# Fitting antibody loops to a DUF982 protein surface

A surface that mixes arginines and histidines with an aspartate and a few hydrophobic side chains poses a chemical dilemma: covering the nonpolar groups also strips water from their polar neighbours, which then need new partners. An antibody Fv faced such a site on the helices, loops and strand of a DUF982 domain-containing protein from Hyphomicrobiales. Every structure and outcome here was predicted by a model, and none was measured.

Target sequence: MTGSSRFEKPVVVQVSRHSSERVVFDVNDASNILLRHLHRQTAKRKAAMDACLQVLRGEAHPPVARRAFVAAALEAKILRSD

Starting Fv: VH: QVQLQESGPGLVKPSETLSLTCTVSGFSDDDTNRHWVRQAPGKGLEWLGVIFGSGETIYNTPFTSRLTISVDTSKNQFSLKLSSVTAADTAVYYCAREDWDALLHWGQGTLVTVSS VL: EIVLTQSPDFQSVTPKEKVTITCRASQSVNRYLHWYQQKPDQSPKLLIKHASQSVSGIPSRFSGSGSGTDFTLTINSLEAEDAATYYCQQSSVLLWTFGQGTKLEIK

Modelled complex:
């Protein structure tokens, strides 16, 4: 379960204009981005965090978390490709 | 330049609560992820947990019931409380600040001895 | 939990020689692997981040390589001041872990 929660297609984000792009391969990558770089507690951020947690608990599949993460990343203006 | 300094009692009795404060100074005033790491005498580094800029926390598994990390933004401080300590909690405790997934800024460390 | 296993635990080294230290992860950490140096009675100091990315103020003789599960820290021309314990640390998952450490001593 852990470490094997990969996305079917990676998500590319850039957390600041002064950093390189980051490739998000799985739920753990997404959780790290959400926690470290989306400090505002918006509804989309909460939904993404909840979805990631559900996948880590075996209660949901990675595509659920991927969709929620993309929505949060878009809201935060860090999304580069999905 | 960002500096971190741990403070708190160096001696704590078994079963009591270990309480430390990390004071941050320097040019940086951004919300960053703030960590605690400890090192028992002669042993390796052990990650204890983090408080994120959002206020959310993640604690290492052995500590989930005993550890509390909190932030006082008005004093530019963050703290650690570890309850029900035993001799196994004797260690040097470091506070650290994250920069891009790595611990760039470390305090000097403070030894806490758990002894009767 | 991702276990990081370093090799060797100890190494006695000669100045000017090339030194390598390895870190193996129990599962892939991609490139989210970082290296720290800790001299006696000092705080850890970040040397390399994200497997191979340099850190400002760190001598160029330090370099890192690897991805996935196998990582290497290289000191290309050892200096006496490099006697220290070196740790790897992964940030791939929410629960961070450190390797057990590799102590380098000068012959």
């Amino acid at each position: 379960m852990t470490g094997s929660s990969r996305f079917e297609k990676p998500v590319v984000v850039q957390v600041s204009r002064h950093s390189s792009e980051r490739v998000v391969f799985d739920v753990n990558d997404a959780s790290n981005i959400l926690l470290r770089h989306l400090h505002r507690q918006t509804a989309k951020r909460k939904a993404a965090m909840d979805a990631c947690l559900q996948v880590l608990r075996g209660e949901a599949h990675p595509p659920v978390a991927r969709r929620a993460f993309v929505a949060a990343a878009l809201e935060a203006k860090i999304l580069r490709s999905d | 330049q960002v500096q971190l300094q741990e403070s708190g009692p160096g001696l704590v009795k078994p079963s009591e609560t270990l309480s430390l404060t990390c004071t941050v100074s320097g040019f940086s005033d951004d919300d960053t992820n703030r960590h605690w790491v400890r090192q028992a005498p002669g042993k390796g580094l052990e990650w204890l947990g983090v408080i994120f800029g959002s206020g959310e926390t993640i604690y290492n598994t052995p500590f989930t019931s005993r550890l509390t990390i909190s932030v006082d933004t008005s004093k530019n401080q963050f703290s650690l409380k570890l309850s029900s300590v035993t001799a196994a909690d004797t260690a040097v405790y470091y506070c650290a600040r994250e920069d891009w997934d790595a611990l760039l800024h470390w305090g000097q460390g403070t030894l806490v001895t758990v002894s009767s | 939990e991702i276990v990081l296993t370093q090799s060797p635990d100890f190494q006695s080294v000669t100045p000017k020689e090339k030194v390598t230290i390895t870190c193996r992860a129990s599962q892939s950490v991609n490139r989210y692997l970082h290296w720290y140096q800790q001299k006696p009675d000092q705080s850890p100091k970040l040397l390399i981040k994200h497997a191979s990315q340099s850190v400002s103020g760190i001598p160029s003789r330090f370099s890192g390589s690897g991805s996935g599960t196998d990582f290497t820290l290289t000191i290309n021309s050892l200096e006496a001041e490099d006697a220290a314990t070196y740790y790897c640390q992964q940030s791939s998952v929410l629960l961070w872990t450190f390797g057990q450490g590799t102590k380098l001593e000068i012959k």

H: and L: mark the antibody's heavy and light chains, and residues without a prefix belong to the target. Numbering is sequential along each chain. Each mutant was made from, and compared with, the best design so far, called the template.

In the starting model, H:Glu98 and H:Asp101 formed salt bridges with Arg36, and H:Asp101 also paired with Arg22. H:Trp100 lay against Val15 and His37, H:Ser54 against His39, L:Leu94 against Leu35, and L:Trp96 against Arg36.

## H:N33W + H:E56W + L:N30I

Computed binding went down. H:Asn33 had only grazed Arg36 and His39, while H:Glu56 and L:Asn30 had no consistent partner. The mutant could not be placed reliably on the target, so crowding by the tryptophans was only one possible cause.

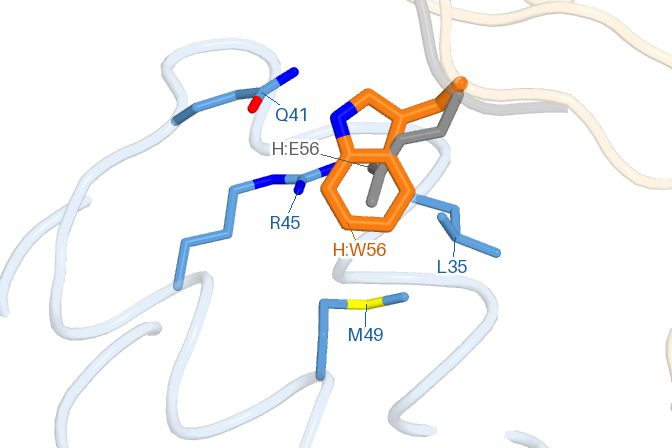
H:E56W overlaid on the template's pose, with the old side chain gray, the new one orange, and target Leu35, Gln41, Arg45 and Met49 blue. Each close-up shows one of several predicted models, with close polar atoms joined by dashes; the text goes by what most predictions agree on, which may be fewer bonds.

## H:E56H + L:Y32P + L:S91N

This mutant gave a predicted loss. L:Tyr32 had brushed Asp29 and L:Ser91 had brushed Asn32, but the new binding geometry was uncertain. Proline restricts the backbone and may have distorted CDR-L1, although its effect was not isolated.

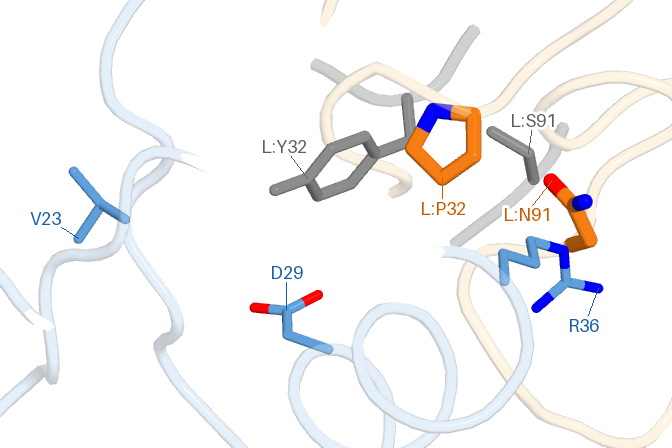
L:Y32P + L:S91N with target Val23, Asp29 and Arg36.

## H:E98W

Predicted binding was weaker. The edit replaced a CDR-H3 carboxylate that paired with Arg36 by a large neutral ring, and no dependable pose emerged. Lost charge, added bulk or both could have been responsible.

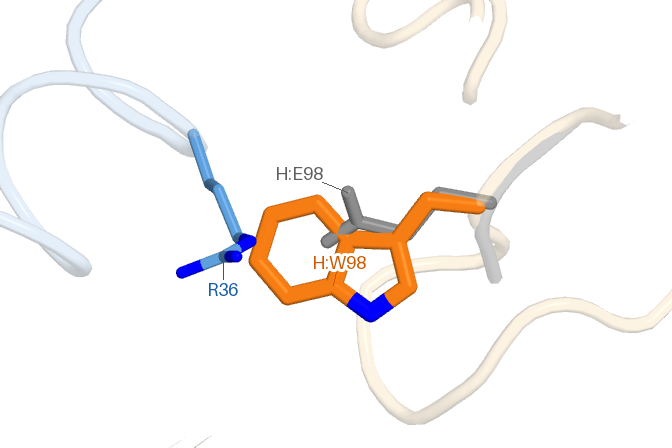
H:E98W overlaid on the template's pose, with target Arg36.

## H:E56S + H:E98Q

Together these edits lowered computed binding. The mutant's placement was unresolved, but glutamine keeps roughly the shape of H:Glu98 while giving up its salt bridge to Arg36. That suggested the charge mattered, though H:E56S could also have contributed.

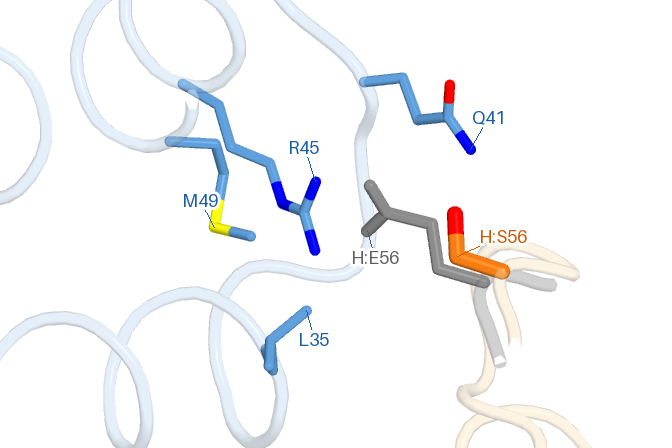
H:E56S overlaid on the template's pose, with target Leu35, Gln41, Arg45 and Met49.

## H:G53N

The result was a predicted loss. H:Gly53 in CDR-H2 had made only glancing contact with His39, and the mutant had no trustworthy pose. The loop may have needed glycine's small size or backbone freedom.

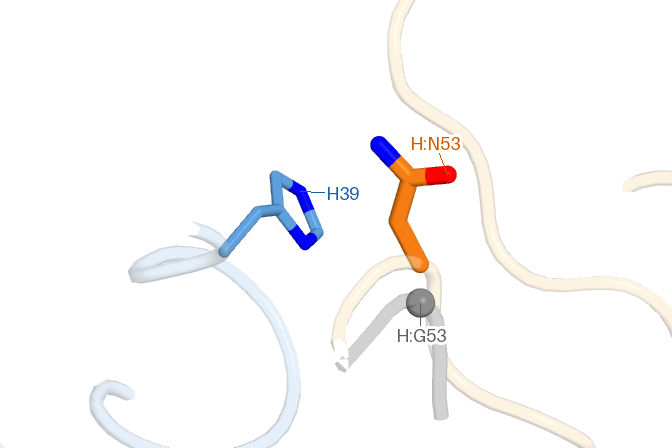
H:G53N with target His39.

## H:G53K

With lysine, computed binding also fell, and the pose was again uncertain. Since a neutral amide and a long cation both fared worse near His39, losing glycine seemed a likelier cause than charge alone.

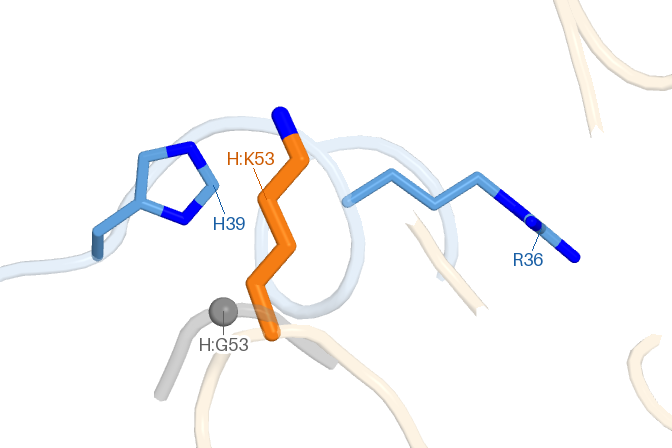
H:G53K with target Arg36 and His39.

## H:W100F + L:N30R + L:Y32K

Computed binding went up, and this mutant became the template. H:Phe100 kept the contact with Val15 and exchanged His37 for Ser19. In CDR-L1, previously almost disengaged, L:Arg30 and L:Lys32 both formed salt bridges with Asp29. L:Arg30 also rested on Phe25, although it approached the like-charged Arg6. Engaging this loop plausibly helped, but the gain belonged to the edits as a set.

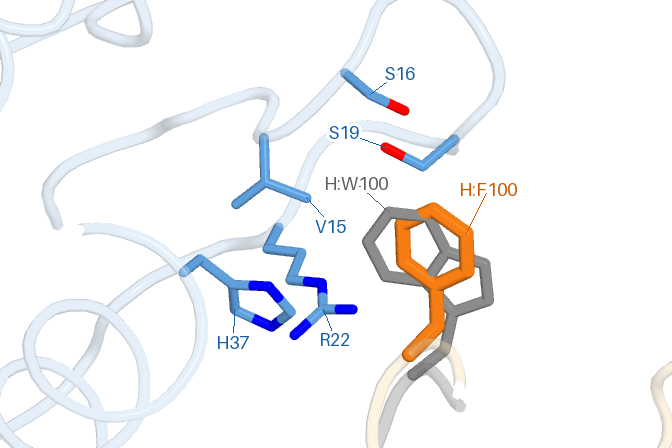
H:W100F with target Val15, Ser16, Ser19, Arg22 and His37.

## H:N33S + H:E56F

Predicted binding was far weaker. In the new template, H:Asn33 hydrogen-bonded to the Arg36 backbone, while H:Glu56 lay along Leu35 and paired with Arg45. Serine may have been too short for the hydrogen bond, and phenylalanine cannot form a salt bridge, but no reliable pose was available to check either explanation.

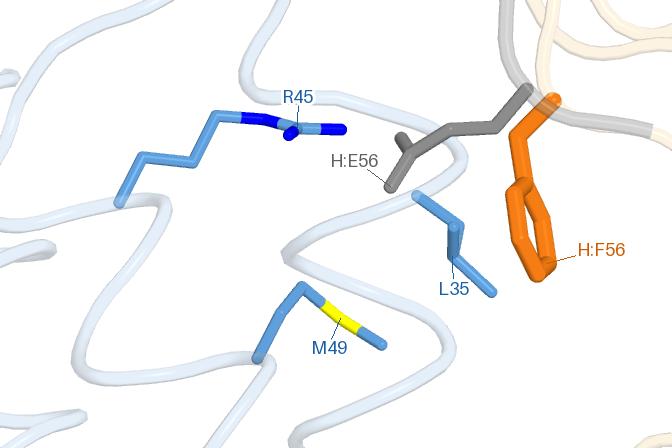
H:E56F with target Leu35, Arg45 and Met49.

## H:G53N + H:E98L

A large predicted loss followed, with no settled binding geometry. H:Glu98 had offered Arg36 both packing and an opposite charge, and leucine could supply only packing at best. H:G53N had already been unfavourable alone, so both edits may have contributed.

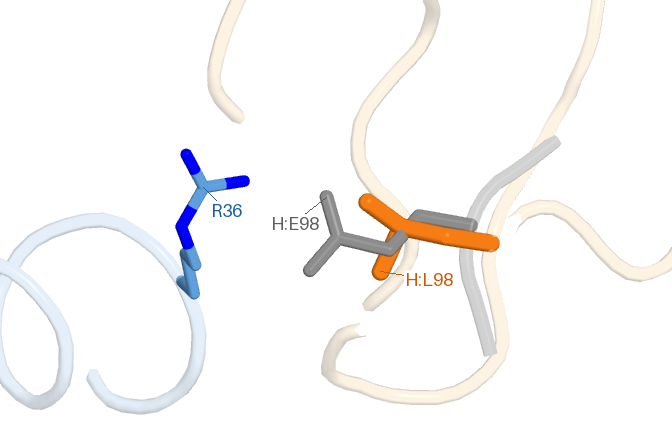
H:E98L overlaid on the template's pose, with target Arg36.

## L:K32L

This edit brought a large predicted gain and was carried forward. The lysine's salt bridge to Asp29 disappeared, and L:Leu32 merely skimmed Arg22. Elsewhere, H:Phe100 gained contact with Ser16, and L:Arg30 hydrogen-bonded to the Val23 backbone.

Leucine's own contacts did not explain the gain. Perhaps it let neighbouring residues settle, or spared the cost of dehydrating a lysine near Arg22 when L:Arg30 already served Asp29. A salt bridge need not repay the cost of burying its charges.

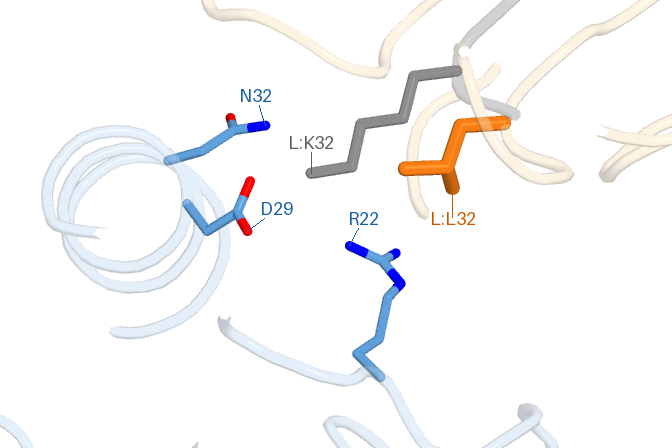
L:K32L with target Arg22, Asp29 and Asn32.

## L:V93S

Computed binding was essentially unchanged, and the template kept valine. Either side chain at this CDR-L3 position made only marginal contact with Asn32 and Arg36. The hydrogen bonds from H:Asn33 to His39 and from L:Arg30 to Val23 vanished without an evident net cost.

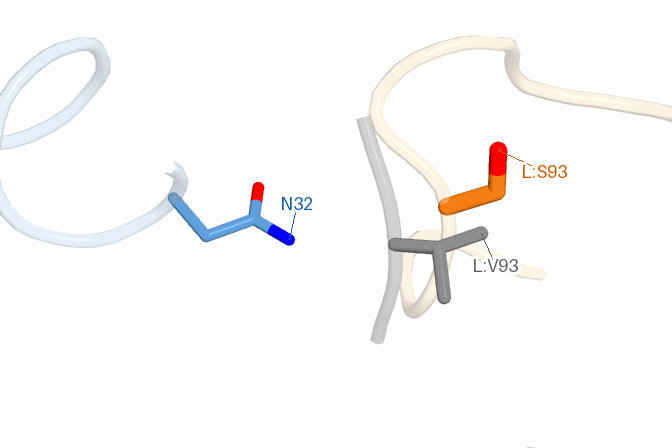
L:V93S with target Asn32.

## H:D31L

Predicted binding stayed about level, so the edit was not retained. Both aspartate and leucine in this CDR-H1 position leaned on His39 and hydrogen-bonded to it through their backbone. Such a bond needs no particular side chain, which probably explained the tolerance.

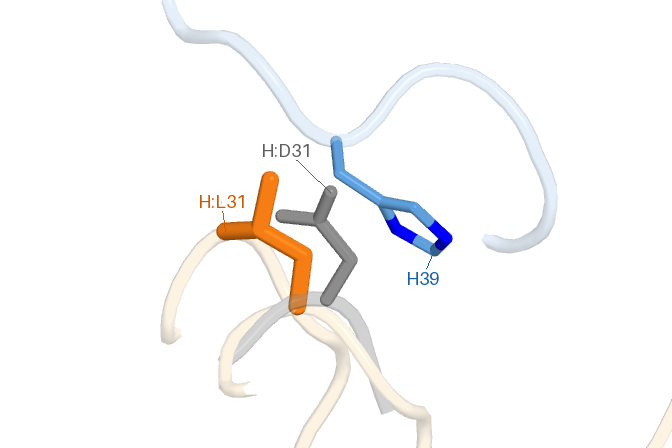
H:D31L with target His39.

## H:T32V + H:S54G

Predicted binding was stronger, and both edits entered the template. H:Val32, like the threonine, hardly reached His39. H:Ser54 had sat against His39 and Gln41, whereas H:Gly54 made a backbone hydrogen bond to Gln41. H:Asp31 also switched from backbone to side chain in its bond to His39. Glycine may have let CDR-H2 fit more closely, but neither edit was tested alone.

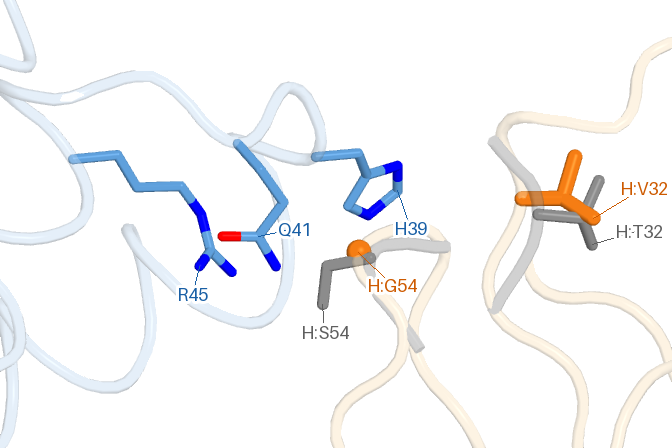
H:S54G + H:T32V with target His39, Gln41 and Arg45.

## H:D31P + H:F52L + L:R30S

Computed binding dropped sharply. L:Ser30 kept none of the arginine's contacts with Val23, Phe25 and Asp29. H:Pro31 still touched His39 but lost the hydrogen bond, and H:Leu52 covered Leu35 and Arg36 as phenylalanine had. H:Glu98 lost its packing against Arg36, while H:Asp101 gained a hydrogen bond to His37. Releasing CDR-L1 was the most visible change, though its share of the loss was unknown.

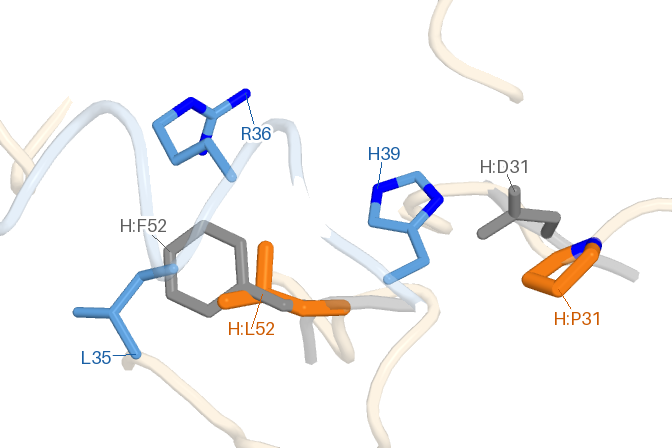
H:F52L + H:D31P with target Leu35, Arg36 and His39.

## H:F52D + H:G53S + H:E56Q

This mutant showed a large predicted loss, and its pose shifted. H:Asp52 paired with Arg45 in place of the ring's packing over Leu35 and Arg36, and H:Ser53 bonded to Gln41. H:Gln56 touched Met49, giving up the glutamate's contacts with Leu35, Gln41 and Arg45.

H:Asp31 and H:Asn33 lost their bonds to His39, H:Asn33 moved from the Arg36 backbone to that of Leu35, and L:Leu94 reached Ser31. The new contacts apparently could not compensate for those displaced.

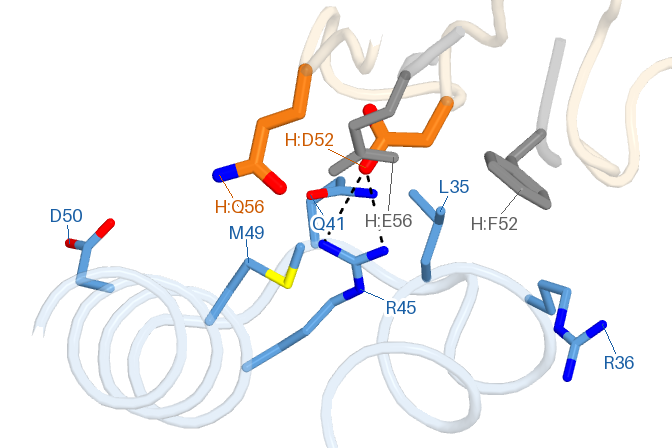
H:E56Q + H:F52D with target Leu35, Arg36, Gln41, Arg45 and Met49.

## H:G54L

Leucine weakened predicted binding. It nestled against His39, Arg40, Gln41 and Arg45, but the backbone bond to Gln41 was gone, as were the bonds from H:Asp31 and H:Asn33 to His39. The extra bulk seemed to buy packing at the expense of hydrogen-bond geometry.

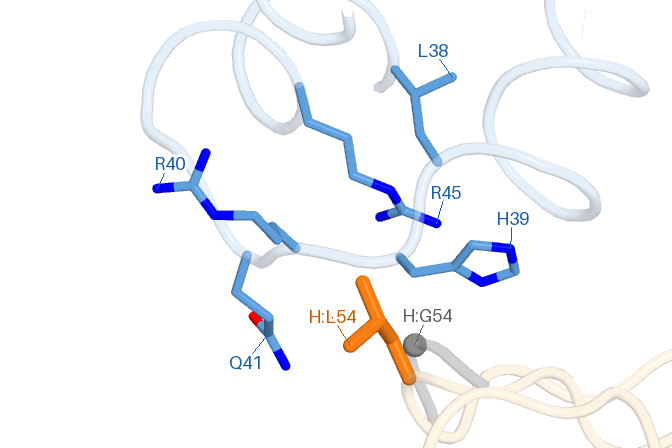
H:G54L with target His39, Arg40, Gln41 and Arg45.

## L:S92Y

Computed binding went down. Tyrosine preserved the serine's backbone bond to Asn32, so the effect appeared indirect. H:Asp101 lost its salt bridge to Arg36 while gaining a hydrogen bond to His37, and L:Arg30 let go of the Val23 backbone.

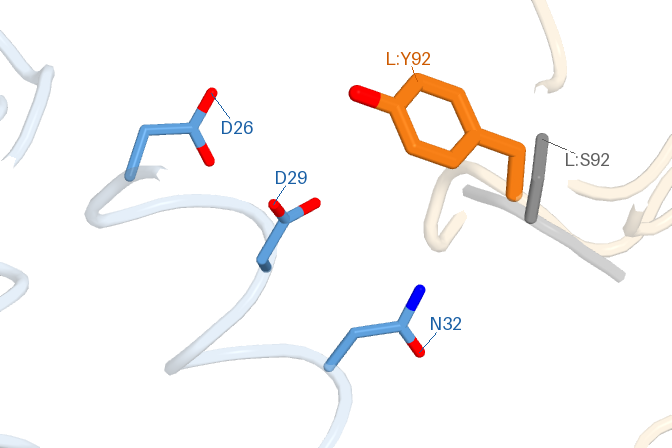
L:S92Y with target Asp26, Asp29 and Asn32.

## The final template and the target's preferences

The best design carried H:T32V + H:S54G + H:W100F + L:N30R + L:Y32L. Its predicted binding was far stronger than that of the starting Fv, and its interface was modelled with confidence.

Final Fv: VH: QVQLQESGPGLVKPSETLSLTCTVSGFSDDDVNRHWVRQAPGKGLEWLGVIFGGGETIYNTPFTSRLTISVDTSKNQFSLKLSSVTAADTAVYYCAREDFDALLHWGQGTLVTVSS VL: EIVLTQSPDFQSVTPKEKVTITCRASQSVRRLLHWYQQKPDQSPKLLIKHASQSVSGIPSRFSGSGSGTDFTLTINSLEAEDAATYYCQQSSVLLWTFGQGTKLEIK

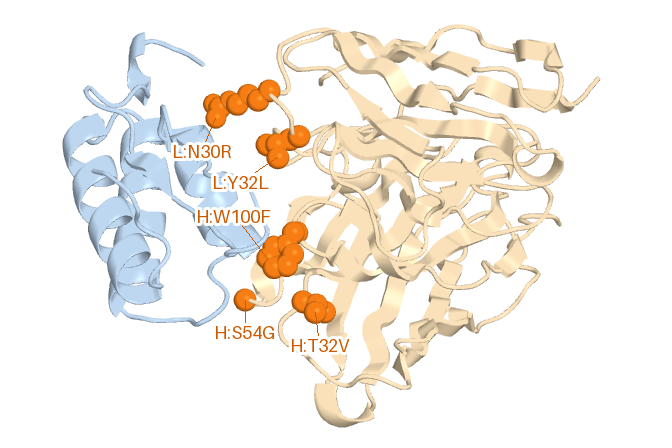
The whole final complex, with the target pale blue, the binder pale orange, and side chains that differ from the start as orange spheres.

The predictions favoured acids facing the target's arginines: H:Glu98 at Arg36, H:Asp101 at Arg22 and Arg36, and H:Glu56 at Arg45. Hydrophobic side chains accompanied them, with H:Phe52, L:Leu94 and L:Trp96 covering the Leu35 and Arg36 patch, and H:Phe100 lying on Val15 and Ser16. Near Asp29, the preferred arrangement combined L:Arg30, which also reached Val23 and Phe25, with a neutral L:Leu32 in place of lysine.

Around His39 and Gln41, the models favoured hydrogen bonding, supplied by H:Asp31, H:Asn33, H:Glu56 and the H:Gly54 backbone, although H:Asp31 could give way to leucine. They disfavoured replacing H:Gly53, adding bulk at H:Gly54 or L:Ser92, and every mutant that removed the charge of H:Glu98 or H:Glu56, though the latter was never edited alone.